Scientist: The target is a bacterial CRM domain-containing protein.

Target sequence: MTGKQKRFLRALASTMPAVVMIGKGGLEDAVIDSARAAITARELIKVKVLNNAPVDPEETFEELADMLGAELVQVIGHNGVLYKAKKDPKIILPR

Starting minibinder: DEEVREKVERVLQLLAQGALADDLEEGRRNFIENHRRQMGDGISDEDLKNWFNRYVEAVRKLEEGDPEASRIFASVVKDVRRWVEENQ

This is the structural model for those sequences.
């Protein structure tokens, strides 16, 4: 993924709410399944590690991205932005 | 409404495509043309230019780490959503 493509996705993500929350249970199966469903439907999602979660946000986002086969586009505090293109992409990357 | 959400997201994608163009004058022109082609003629060039210029400002502030970016993005989204809702 090029730097321009990452800048584009970060701009898009700036207008999005988090749609997946990681709480006290961490990356339990229900959370992973929710994230997989969300990213499959939307290609670009924002995930939030709640303040009460006993996990490191950046490490958690890296692990989730790997499990989903997704790209970790951005980490800002307790929020992570994940991207995975569909076979027929809805988001058209620049260039 | 799911249809409203999808249309708003489409407009925001067109804005981002134009705003990340190497030549912003060309990006703005392409945004206006693509918006008309995909969303119709129910909005003036002046209003579309206003959305584009504000979106570009928000992107610049985002890349500078300026927290004002969030406020500007939210303002643009609100106006886009209002237009989409009024033109259903």
């Amino acid at each position: 993924m090029t730097g321009k493509q990452k800048r584009f996705l970060r701009a898009l993500a700036s207008t999005m709410p988090a749609v997946v929350m990681i709480g006290k249970g961490g990356l339990e199966d229900a959370v992973i399944d929710s994230a997989r469903a969300a990213i499959t439907a939307r290609e670009l999602i924002k995930v939030k590690v709640l303040n009460n979660a006993p996990v490191d946000p950046e490490e958690t986002f890296e692990e989730l991205a790997d499990m989903l086969g997704a790209e970790l586009v951005q980490v800002i505090g307790h929020n992570g932005v994940l991207y995975k293109a569909k076979k027929d992409p809805k988001i058209i990357l620049p260039r | 409404d799911e249809e409203v959400r999808e249309k708003v997201e489409r407009v925001l994608q067109l804005l981002a495509q134009g705003a990340l163009a190497d030549d912003l004058e060309e990006g703005r022109r392409n945004f206006i043309e693509n918006h008309r082609r995909q969303m119709g003629d129910g909005i003036s060039d002046e209003d579309l230019k206003n959305w584009f210029n504000r979106y570009v400002e928000a992107v610049r502030k985002l890349e500078e780490g300026d927290p004002e970016a969030s406020r500007i993005f939210a303002s643009v989204v609100k106006d886009v959503r209002r237009w989409v809702e009024e033109n259903q």

Colleague: Every structure and binding effect here is computed, not measured.

Scientist: How does R10I+D22P in the binder affect affinity?

Colleague: Predicted affinity falls sharply. Binder D22, in a loop, forms a salt bridge with target K4, while binder R10 in helix 1 only grazes target K90. Proline removes the charge and restricts the backbone, but the candidate has no reliable placement, and neither change can be blamed alone.

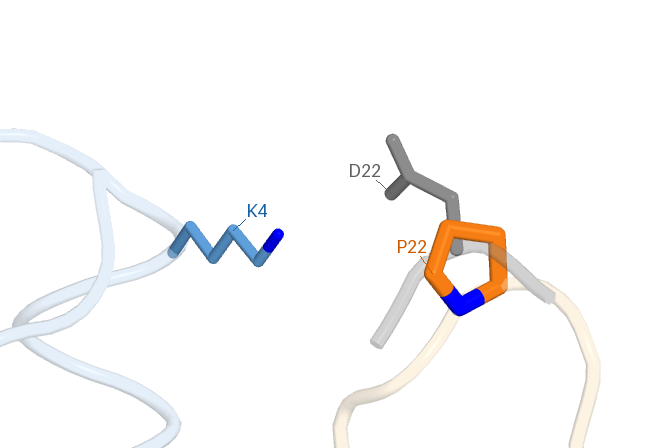
D22P beside target K4, with the old side chain gray, the new one orange and target residues blue. In every panel, a dashed line is a polar contact in that particular model; the discussion ignores those that don't recur across predictions.

Scientist: Does D22V alone tighten or loosen the complex?

Colleague: It loosens the modelled complex. Valine loses the bridge to target K4 and finds no lasting partner. Binder Q13 gains contact with target L12, apparently too little to replace the charge pair.

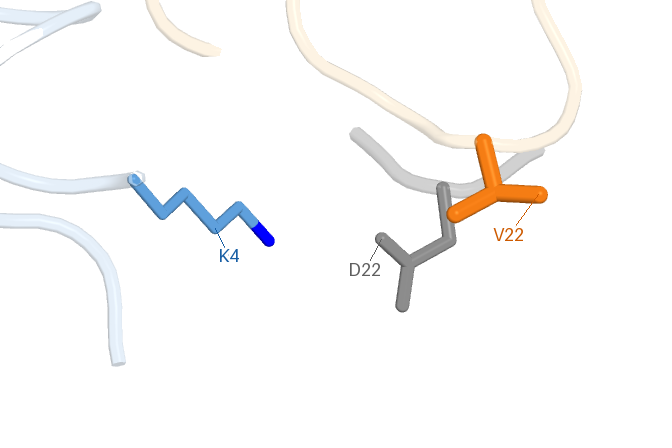
D22V beside target K4.

Scientist: How would you categorise R5Q+E9R+E63R?

Colleague: As strongly affinity-reducing in the prediction, with no dependable binding arrangement. In helix 1, binder R5 and E9 lie by target R42, with E9 forming a salt bridge. In helix 3, binder E63 bridges to target R7. Reversing both acidic charges probably outweighs any repulsion relieved by R5Q.

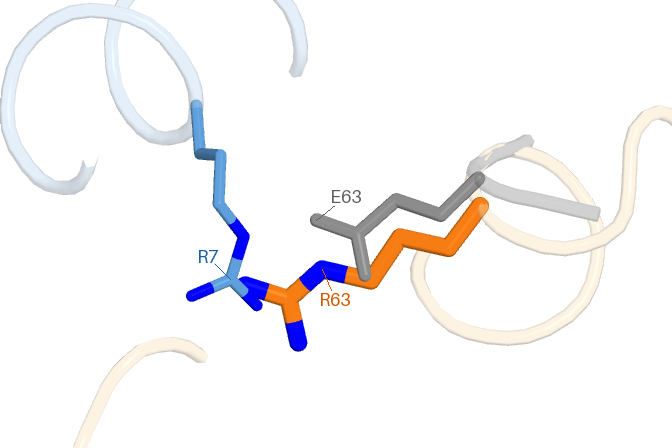
E63R near target R7, overlaid on the reference pose.

Scientist: What does R5L+Q17I do to affinity?

Colleague: Computed affinity drops steeply, and the binder's position becomes uncertain. Binder Q17 in helix 1 rests against target F8 and hydrogen-bonds to the backbone of target I92. Isoleucine's side chain cannot make that bond, though R5L may also contribute.

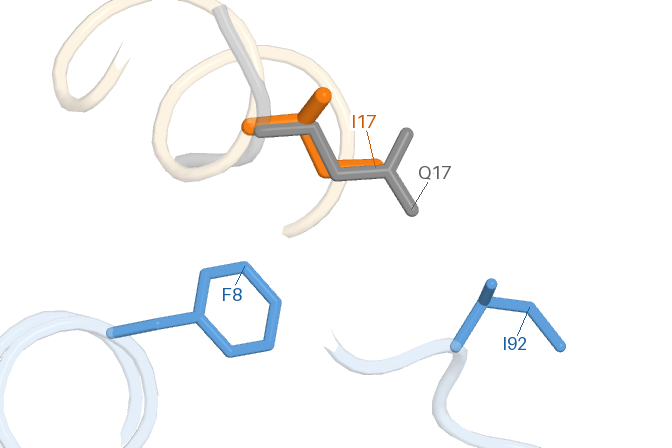
Q17I with target F8 and I92.

Scientist: Is the complex tighter or looser with R10Q+D22Q?

Colleague: Much looser in the model, with no trustworthy pose. Glutamine keeps both sites polar but cannot form a salt bridge with target K4, plausibly a greater loss than the glancing contact with target K90.

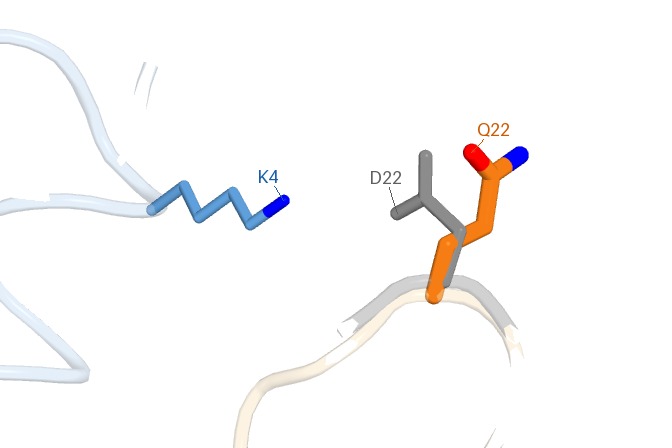
D22Q beside target K4.

Scientist: Which category fits E9L+L12H+L20K?

Colleague: Strongly affinity-reducing, by prediction. These helix 1 changes remove the acid facing target R42, put histidine near target L12 and T15, and place a positive charge where binder L20 lies against target R7. Any could hurt, and the docking is too uncertain to say more.

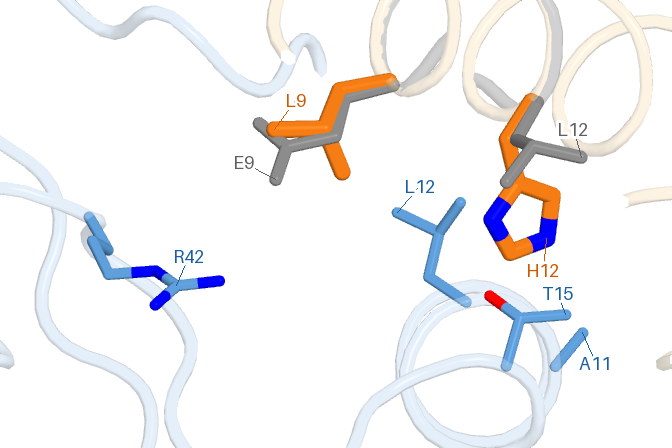
L12H and E9L with target A11, L12, T15 and R42, overlaid on the reference pose.

Scientist: Evaluate L12I for me.

Colleague: Predicted affinity rises greatly, and this becomes the reference. The binder's leucine only brushes target L12 and T15, whereas isoleucine settles against that threonine. Branching nearer the backbone may fit this surface better.

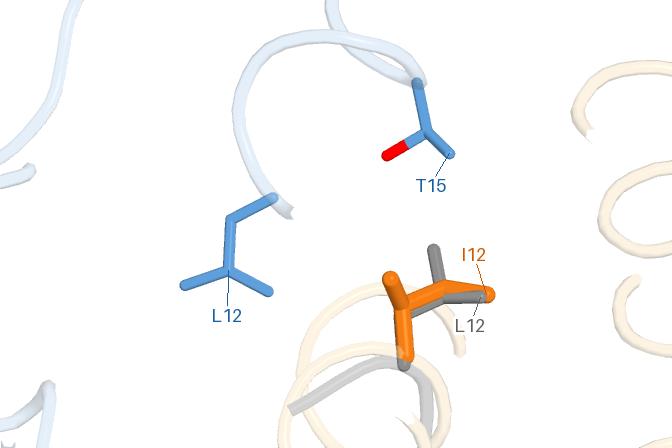
Binder L12I with target L12 and T15.

Scientist: Does Y55T tighten or loosen that complex?

Colleague: It greatly loosens the modelled complex. Binder Y55 in helix 3 skims target A11 and L12, while threonine makes no consistent contact. Binder Q13, L62 and F73 actually gain packing, so contacts explain this poorly. Perhaps the ring supports the binder's own fold.

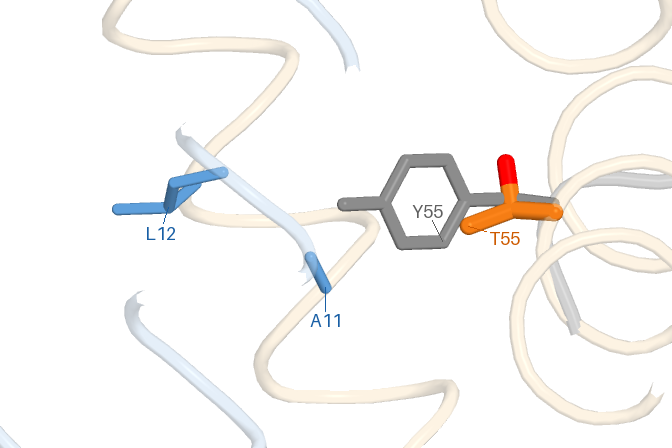
Y55T with target A11 and L12.

Scientist: Is D22E enhancing, reducing or neutral?

Colleague: It is predicted to reduce affinity severely, leaving no reliable pose. Glutamate keeps the charge but is longer, so the loop facing target K4 may depend on aspartate's particular geometry.

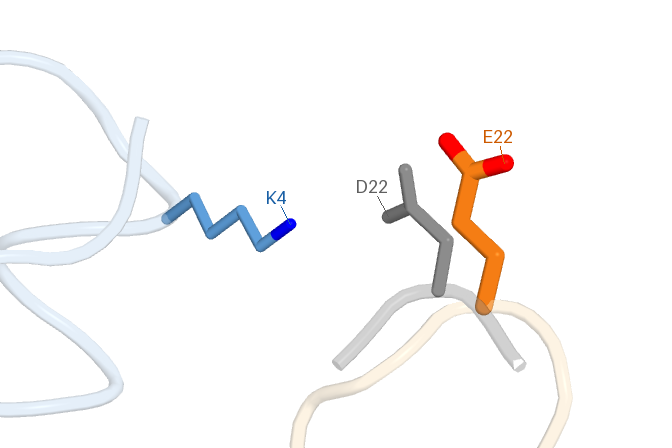
D22E beside target K4.

Scientist: What is the effect of Q13R+Q17Y?

Colleague: Predicted affinity shows no discernible shift, so the reference stays. In helix 1, binder Q13 hydrogen-bonds to the backbones of target K90 and I92. Arginine instead lies against target L12 and the like-charged K90. Tyrosine keeps binder Q17's contacts and adds packing against target I92, while binder E9 loses its salt bridge. Gains and losses seem to cancel.

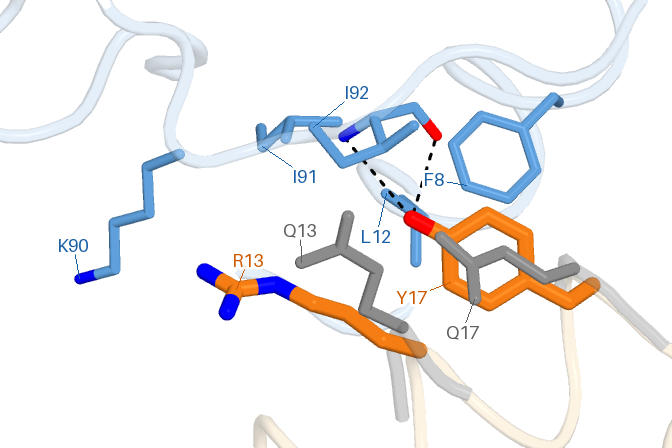
Q13R+Q17Y with target F8, L12, K90, I91 and I92.

Scientist: Tighter or looser with I12A+Y55R?

Colleague: Far looser, as computed, with no settled placement. Alanine shortens the side chain that meets target T15, and arginine brings charge near the nonpolar target A11 and L12. Either could be responsible.

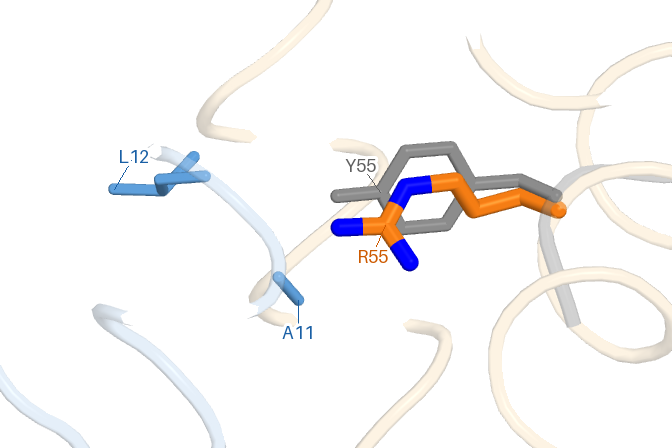
Y55R with target A11 and L12, overlaid on the reference pose.

Scientist: How do you classify L20I+F73K?

Colleague: As a large predicted loss of affinity. Binder I20 touches target K4, R7, F8 and P94 but lacks leucine's backbone hydrogen bond to that lysine. In helix 4, binder F73 covers target S14 and T15. Lysine keeps the latter contact and hydrogen-bonds to target S14 and nearby backbone. Meanwhile, binder D22 loses its bridge and binder V77 leaves target T15, losses the new contacts apparently cannot offset.

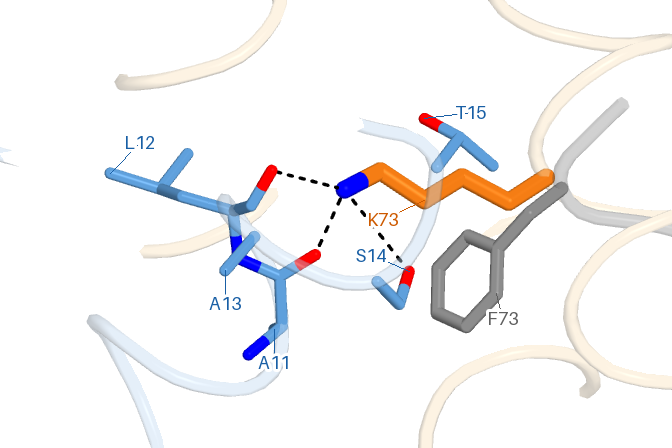
F73K with target A11, L12, A13, S14 and T15.

Scientist: How does affinity respond to I12F+E63D?

Colleague: It increases in the prediction, and both changes enter the reference. Binder F12 still meets target T15, and binder D63 keeps the bridge to target R7 without glutamate's packing. Binder Q13 loses its bond to target K90. These contacts don't explain the gain, and neither change is tested alone.

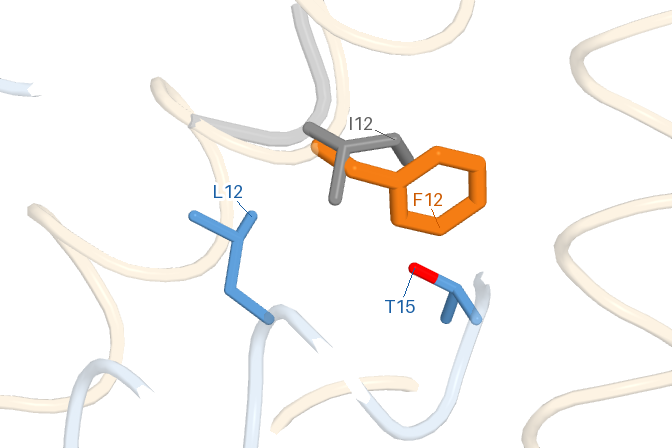
I12F with target L12 and T15.

Scientist: Does F12R+Q13V tighten or loosen binding?

Colleague: It loosens modelled binding drastically, and no clear arrangement emerges. A charged side chain replaces the ring against target T15, and valine cannot keep glutamine's hydrogen bond to the backbone of target I92. Both are plausible costs.

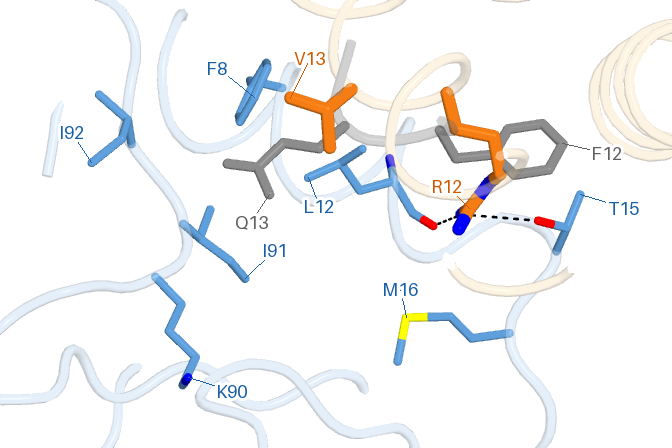
F12R+Q13V with target F8, L12, T15, M16, K90, I91 and I92.

Scientist: Where does N53R+Y55F+D63E fall?

Colleague: It is predicted to enhance affinity and becomes the reference. All three sit in helix 3. Binder F55 packs against target A11, where tyrosine bonded to the backbone. Binder E63 regains packing alongside its bridge to target R7, and binder R53 has no regular target partner. Binder Q13 also picks up target I91. Better packing may explain the gain, but the credit cannot be divided.

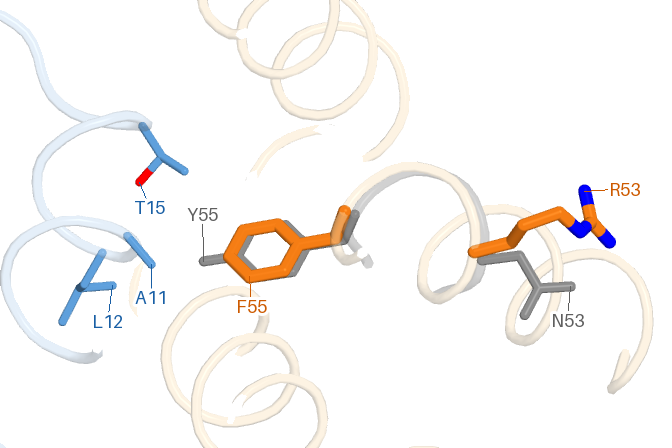
Y55F and N53R with target A11, L12 and T15.

Scientist: What happens to affinity with F12Y+Q17M+L62M?

Colleague: Computed affinity decreases greatly. Binder Y12 stays on target T15, binder M17 adds target P94 to F8, and binder M62 in helix 3 adds target A11 to R10. Binder A16 gains target L12, while binder Q13 loses target I91. The contacts offer no clear reason for so large a drop.

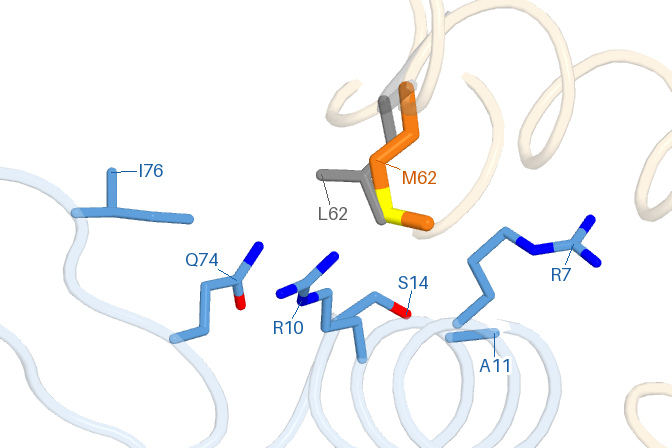
L62M with target R7, R10, A11, S14, Q74 and I76.

Scientist: Which candidate is best overall?

Colleague: The one carrying L12F+N53R+Y55F relative to the start, with E63 restored. It has a confidently modelled interface and far better predicted binding than the starting design.

Its sequence: DEEVREKVERVFQLLAQGALADDLEEGRRNFIENHRRQMGDGISDEDLKNWFRRFVEAVRKLEEGDPEASRIFASVVKDVRRWVEENQ

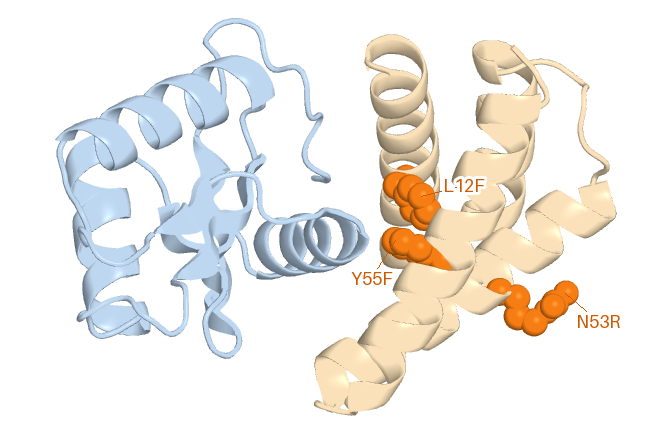
The final complex, with the target pale blue, the binder pale orange and side chains that differ from the start as orange spheres.

Scientist: What does this target want from a binder?

Colleague: The predictions favor acids facing its basic residues: binder E9 at target R42, binder D22 at target K4, and glutamate or aspartate at binder position 63 for target R7. The evidence is clearest at position 22, where even glutamate fares badly.

They also favor nonpolar packing along the target helix. Binder position 12 suits isoleucine or phenylalanine, joining F73 and V77 on target T15. Binder position 55 suits an aromatic ring near target A11, and binder A16, Q17 and L20 cover target F8. The binder's glutamines at 13 and 17 tolerate a paired swap to arginine and tyrosine.

The predictions argue against removing the acids, shrinking positions 12 or 55, or putting positive charge at 12, 20, 55 or 73, although most of those warnings rest on combined changes.